The target, a right-handed beta helix domain-containing protein, offers a site with few large side chains to grip. Its strands and loops are rich in glycine, alanine and serine, with scattered hydrophobic and charged residues, so a binder must cover a surface made largely of backbone and small groups. The starting binder is a helical minibinder of 89 residues. All structures and outcomes here are computed; none is measured.

Target sequence: MSFNILAKDSSIASVDGVEVDEGAKVLIAATEASGVYVSNVNVGRGATSMVIASKGSGAIVRNCDLAHGAVSVCASNPSEEEVKAILAAYWK

Starting binder: NEAKKIAKKLKRLIRESHKAIEKDDSLEKFIKLYKELMKTYKDAQKILKKIDPSDKKLKNYLEILIETAKNELKKLKKKIKEKKEELHH

The two are predicted to dock like this:
Amino acid sequence: MSFNILAKDSSIASVDGVEVDEGAKVLIAATEASGVYVSNVNVGRGATSMVIASKGSGAIVRNCDLAHGAVSVCASNPSEEEVKAILAAYWK
Amino acid sequence: NEAKKIAKKLKRLIRESHKAIEKDDSLEKFIKLYKELMKTYKDAQKILKKIDPSDKKLKNYLEILIETAKNELKKLKKKIKEKKEELHH
Repeated sequence: MSFNILAKDSSIASVDGVEVDEGAKVLIAATEASGVYVSNVNVGRGATSMVIASKGSGAIVRNCDLAHGAVSVCASNPSEEEVKAILAAYWK
Repeated sequence: NEAKKIAKKLKRLIRESHKAIEKDDSLEKFIKLYKELMKTYKDAQKILKKIDPSDKKLKNYLEILIETAKNELKKLKKKIKEKKEELHH
């Protein structure tokens, strides 16, 4: 799985001003007791923005605007099966 | 300042808790970490309310540390429960 932004090993990342172009997909993740703060996200037509926190991590997403057909997913410590389901539904 | 000090302490305890969980440490270690992280988590929540709203970088930084600590506390609680059940036949 490719990540556009990955915070791992107890690190903290702050991402502001994310523009997801029409039809594009962005994955932002925090793992291994990490944290990611994502703000001011504009998700274009048919685009996908996905923020996943795992293994004791935290994620905060604020001020997300969705165009027609856009998807924004924020998952906190999902099971392996939940991740597979989310990817199957929204990440082709 | 008070917010920076509590943030540093939260980050340390989060990392120590994660490492203890990864190596499946002792029940005693998990209980000690849970108590320390819970107290620090609660203190951090109080301090967060005092941060000047104009200092958005510090506020956001502490907010995500608090959220991360919350999830680590859940994992520690689960480990404590599991370890206690292992002590009974």

Each trial mutates the reference, meaning the best binder design so far.

## Trial 1: R15K

Following R15K, the complex shows essentially unchanged predicted binding. On helix 1, the binder's arginine makes a salt bridge and a backbone hydrogen bond with target D9. Lysine keeps only the contact with target S10, suggesting that those bonds contribute little net benefit. The reference retains R15.

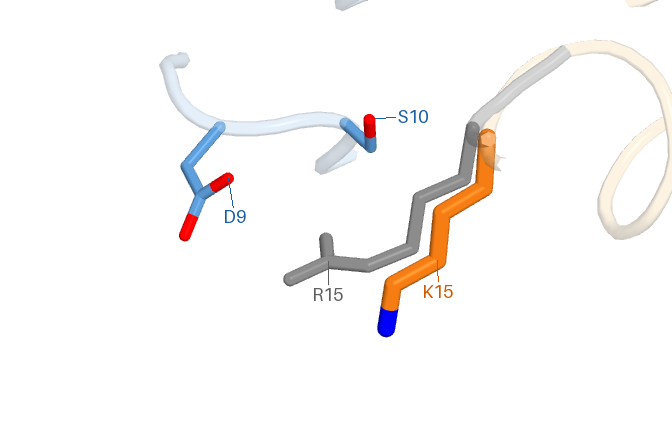
R15K beside target D9 and S10, with the old side chain gray, the new one orange and target residues blue. Here and below, any dashes link polar atoms that lie close in one sampled model; a bond that most other predictions lack is treated as absent in the text.

## Trial 2: Y61L/L65R/K75V

Following Y61L/L65R/K75V, the binder is predicted to bind more weakly. In the reference, helix 3 rests Y61 and L65 against target I12, and K75 against target K55 and G56. The variant cannot be placed reliably and is dropped. A charge beside hydrophobic I12 may be costly, though no mutation is isolated.

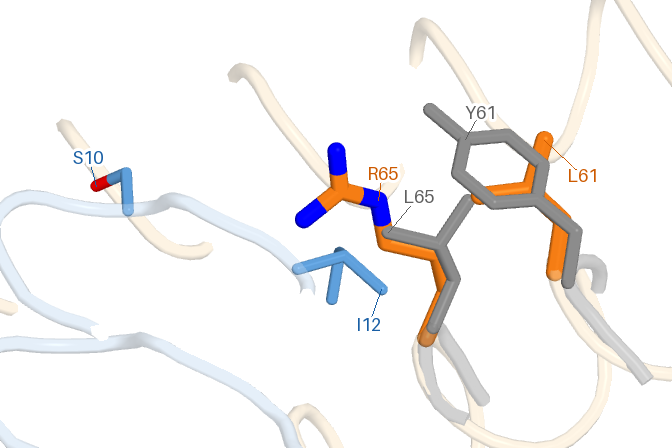
L65R and Y61L near target S10 and I12.

## Trial 3: I14N

The I14N variant, set against the reference, is a far stronger predicted binder. Isoleucine on helix 1 lies against target A33, whereas asparagine only grazes it. The gains appear on helix 3, where binder T68 hydrogen-bonds to the target's G58 backbone and binder N71 to target S76. Removing the branched side chain may let that helix settle better. I14N is carried forward.

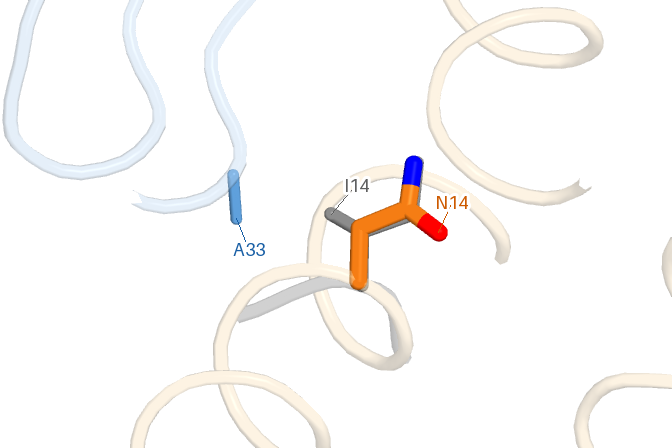
I14N beside target A33.

## Trial 4: T68L

With T68L, the modelled complex shows severely impaired binding. The binder's threonine fits against target A33 and S57 and hydrogen-bonds to the backbone at S34 and G58. Leucine is larger and lacks the hydroxyl, which probably explains why no dependable binding mode emerges. T68 stays.

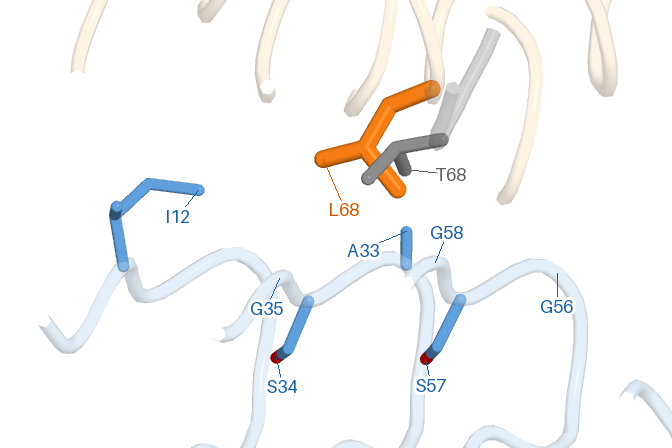
T68L among target A33, S34, S57 and G58.

## Trial 5: E67G

After E67G, the binder is expected to bind far more weakly. Glutamate on helix 3 covers the target strand around G58; with glycine, the binder's placement becomes uncertain. Both lost packing and glycine's poor helix propensity could contribute. E67 stays.

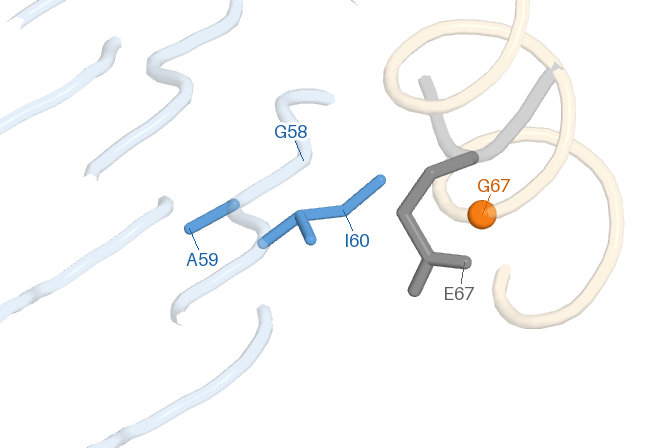
E67G opposite target G58, A59 and I60.

## Trial 6: H18N/I64V/E72Q

Compared with the reference, H18N/I64V/E72Q is a stronger binder in the prediction. Binder N18 preserves histidine's contacts with target E32 and A33. Valine stays on the target's I12, G35, V36 and I60, giving up G58 and A59 and picking up Y37. Binder Q72 adds a hydrogen bond to the target's G56 backbone, plausibly because an amide can donate where a carboxylate cannot. All three are carried forward, their individual contributions unresolved.

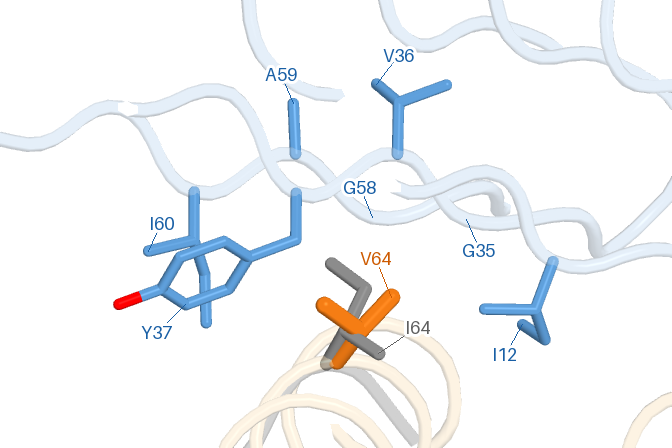
I64V against target I12, G35, V36, Y37 and I60.

## Trial 7: K19R/N60L/T68Y

Following K19R/N60L/T68Y, the complex shows greatly impaired predicted binding. Binder K19 has no persistent target contact, but N60 hydrogen-bonds to target Y37, and the binder's T68 to target backbone. The variant has no trustworthy docking and is discarded. Crowding by tyrosine would fit the T68L result, although the other mutations may share the blame.

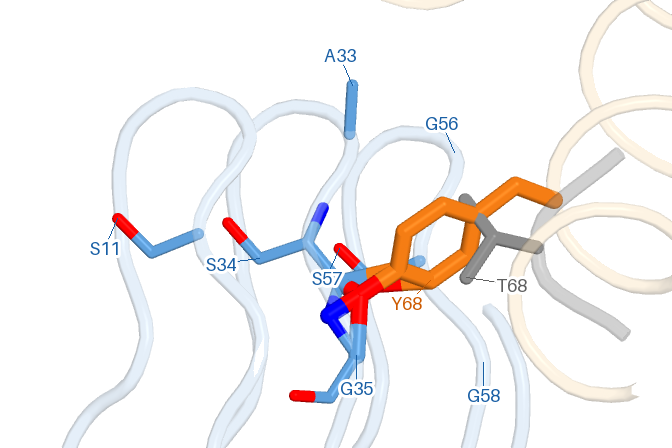
T68Y amid target A33, S34, G35, S57 and G58.

## Trial 8: K11L/E67F

With K11L/E67F, the binder is computed to bind much more weakly. On helix 1, leucine brushes target S10 and I12, where lysine brushed only S10. Phenylalanine lies on target G58, just as glutamate does. These contacts do not explain so large a loss, and neither mutation is kept.

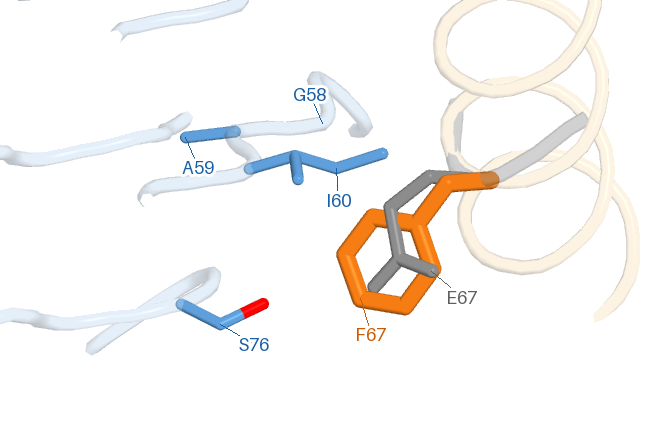
E67F near target G58, A59, I60 and S76.

## Trial 9: K75N

The K75N variant is a stronger predicted binder than the reference. Toward the end of helix 3, the binder's lysine leans on target K55; asparagine instead hydrogen-bonds to target N77. Trading neighbouring positive charges for a neutral polar contact is the likely benefit. K75N joins the reference.

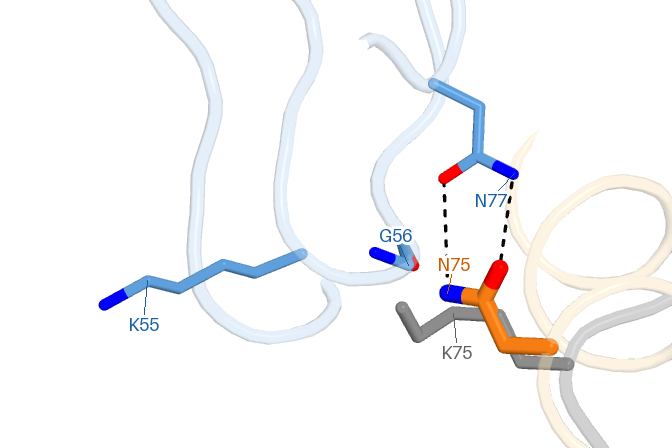
K75N beside target K55, G56 and N77.

## Trial 10: N60R

After N60R, modelled binding in the complex is about unchanged. Arginine still rests against target Y37 but lacks asparagine's hydrogen bond to it, so that bond appears dispensable if the ring stays in contact. The reference keeps N60.

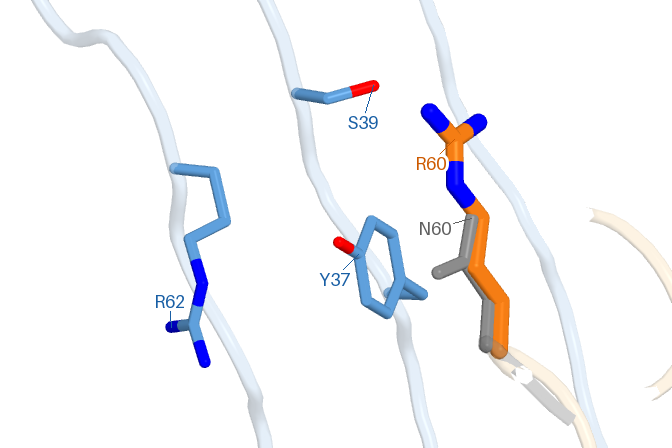
N60R near target Y37, S39 and R62.

## Trial 11: E28K/K74E

Following E28K/K74E, the binder is predicted to bind more strongly. Position 28, on helix 2, makes no lasting target contact with either side chain, and position 74 only skims target N77 before and after. Binder Q72, however, gains a hydrogen bond to the target's K55 backbone. The effect looks indirect, perhaps through charge distribution or helix positioning. Both mutations are carried forward.

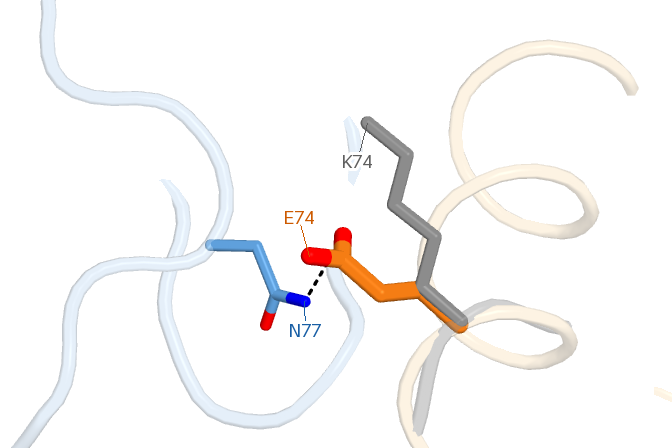
K74E beside target N77.

## Trial 12: N18H/Y61E/N75L

Against the reference, N18H/Y61E/N75L is a weaker predicted binder. Histidine still meets target E32 and A33, and glutamate still meets I12, but leucine forfeits the hydrogen bond to target N77. Binder V64 also loses target I12, while binder E22 moves away from the like-charged target E32. The missing bond and a carboxylate on a hydrophobic patch are both plausible causes. The set is dropped.

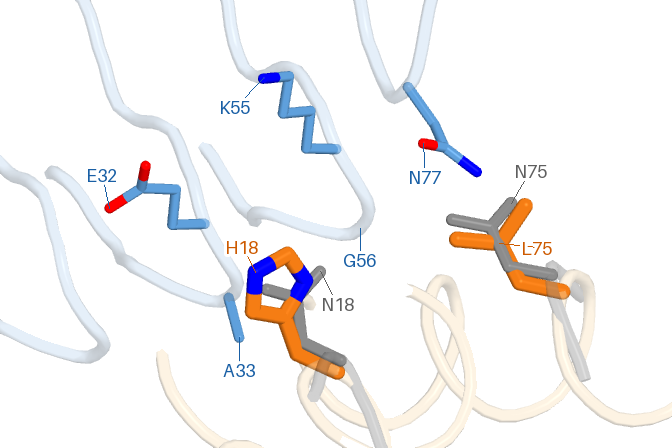
N18H and N75L with target E32, A33, K55, G56 and N77.

## Trial 13: R15A/L65Y

With R15A/L65Y, the complex shows impaired computed binding. Alanine gives up the salt bridge to target D9 and most contact with S10. Tyrosine, like leucine, touches target I12, but binder V64 loses target V36. Since R15K shed the salt bridge without evident cost, disturbed packing at either position seems the likelier explanation. Neither is kept.

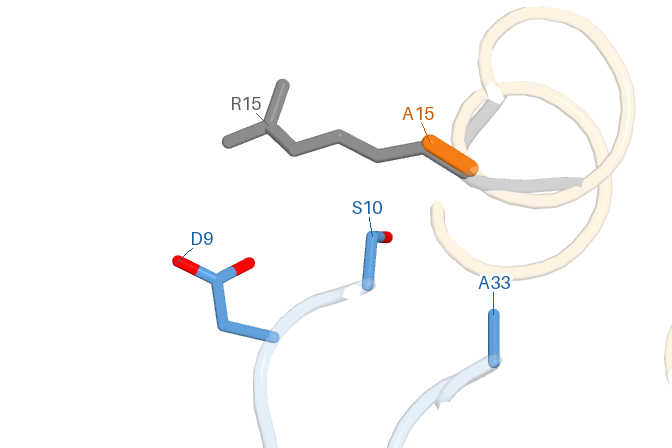
R15A near target D9, S10 and A33.

## Trial 14: Q72T

After Q72T, the binder is expected to bind far more weakly. Glutamine hydrogen-bonds to the target backbone at K55 and G56 and lies against G56; threonine keeps only the G56 bond. Binder N18 and N71 also lose their respective contacts with target E32 and G56. Threonine is probably too short to span this loop, and Q72 stays.

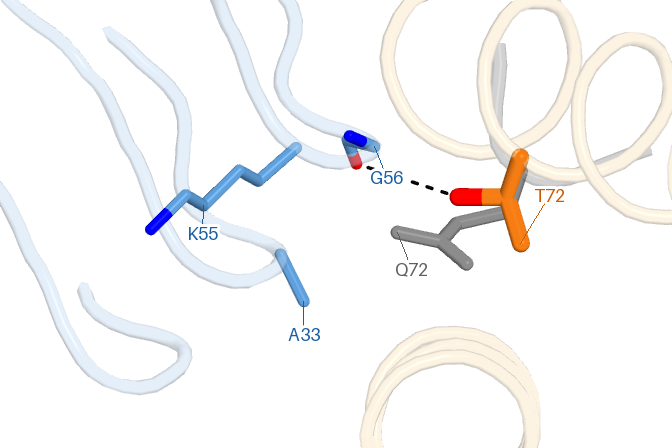
Q72T beside target A33, K55 and G56.

## Trial 15: N71T

The N71T variant is modelled as a weaker binder than the reference. Threonine preserves the hydrogen bond to the target's S57 backbone but loses the one to S76, and binder Q72 releases the target's K55 backbone. Added packing on target S57, and between binder E67 and target I60, apparently fails to compensate. N71 stays.

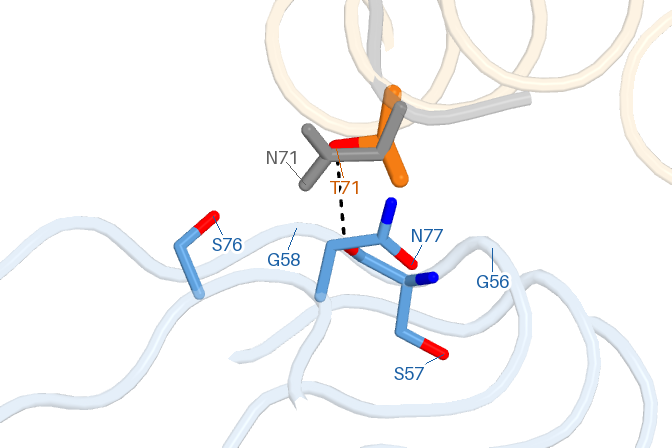
N71T among target G56, S57, S76 and N77.

## Trial 16: N14S/E22M

Following N14S/E22M, the complex shows about the same predicted binding. Serine, like asparagine, hardly reaches target A33. Methionine removes a negative charge close to target E32, while binder K11 gains contact with target S10 and the binder's N71 backbone bonds to target N77. These changes bring no clear net advantage, and the reference stands.

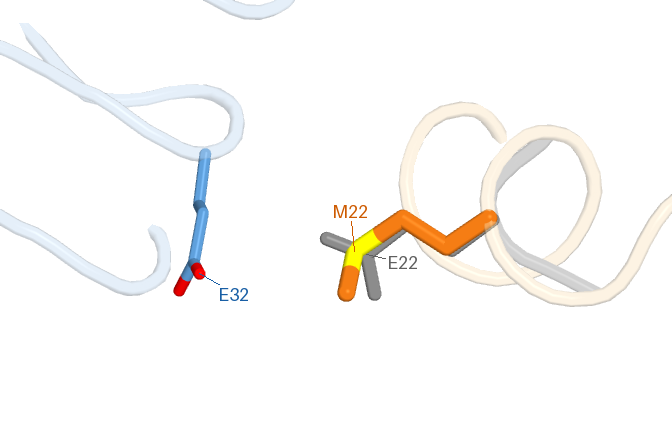
E22M beside target E32.

## What the target wants

The best design is the reference from trial 11. It carries I14N/H18N/E28K/I64V/E72Q/K74E/K75N and is predicted to bind far better than the start, with a confidently modelled interface.

Final binder: NEAKKIAKKLKRLNRESNKAIEKDDSLKKFIKLYKELMKTYKDAQKILKKIDPSDKKLKNYLEVLIETAKNQLENLKKKIKEKKEELHH

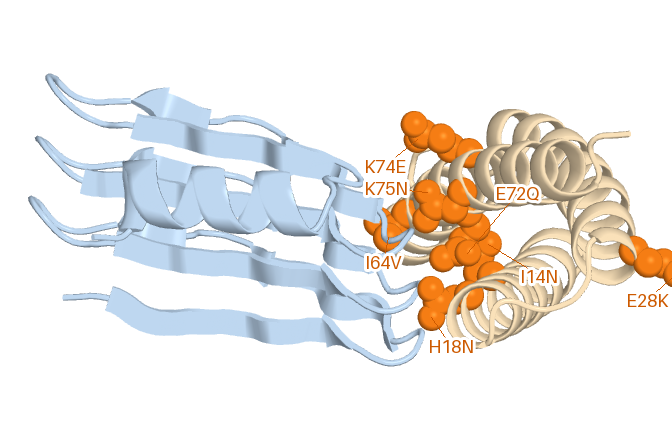
The final complex, with the target pale blue, the binder pale orange and side chains that differ from the start as orange spheres.

The predictions favor a binder whose helix 3 meets the target's backbone and small polar residues with neutral hydrogen-bonding side chains of the proper reach. That means threonine at binder position 68, asparagine at 71 and 75, and glutamine at 72. Beside this network, binder Y61, V64 and L65 cover target I12, with V64 extending across the strands and binder E67 lying over target G58.

On helix 1, the predictions prefer a small polar residue to isoleucine at 14, and the best design has asparagine at 18. There is latitude for arginine or lysine at 15 and, on helix 3, for asparagine or arginine at 60. The binder changes to avoid are bulk at 68, glycine at 67, and threonine at 71 or 72, and lysine is disfavored at 75. Charges facing target I12 and an aromatic ring at binder position 67 also look unfavorable, though that evidence comes only from combined mutations.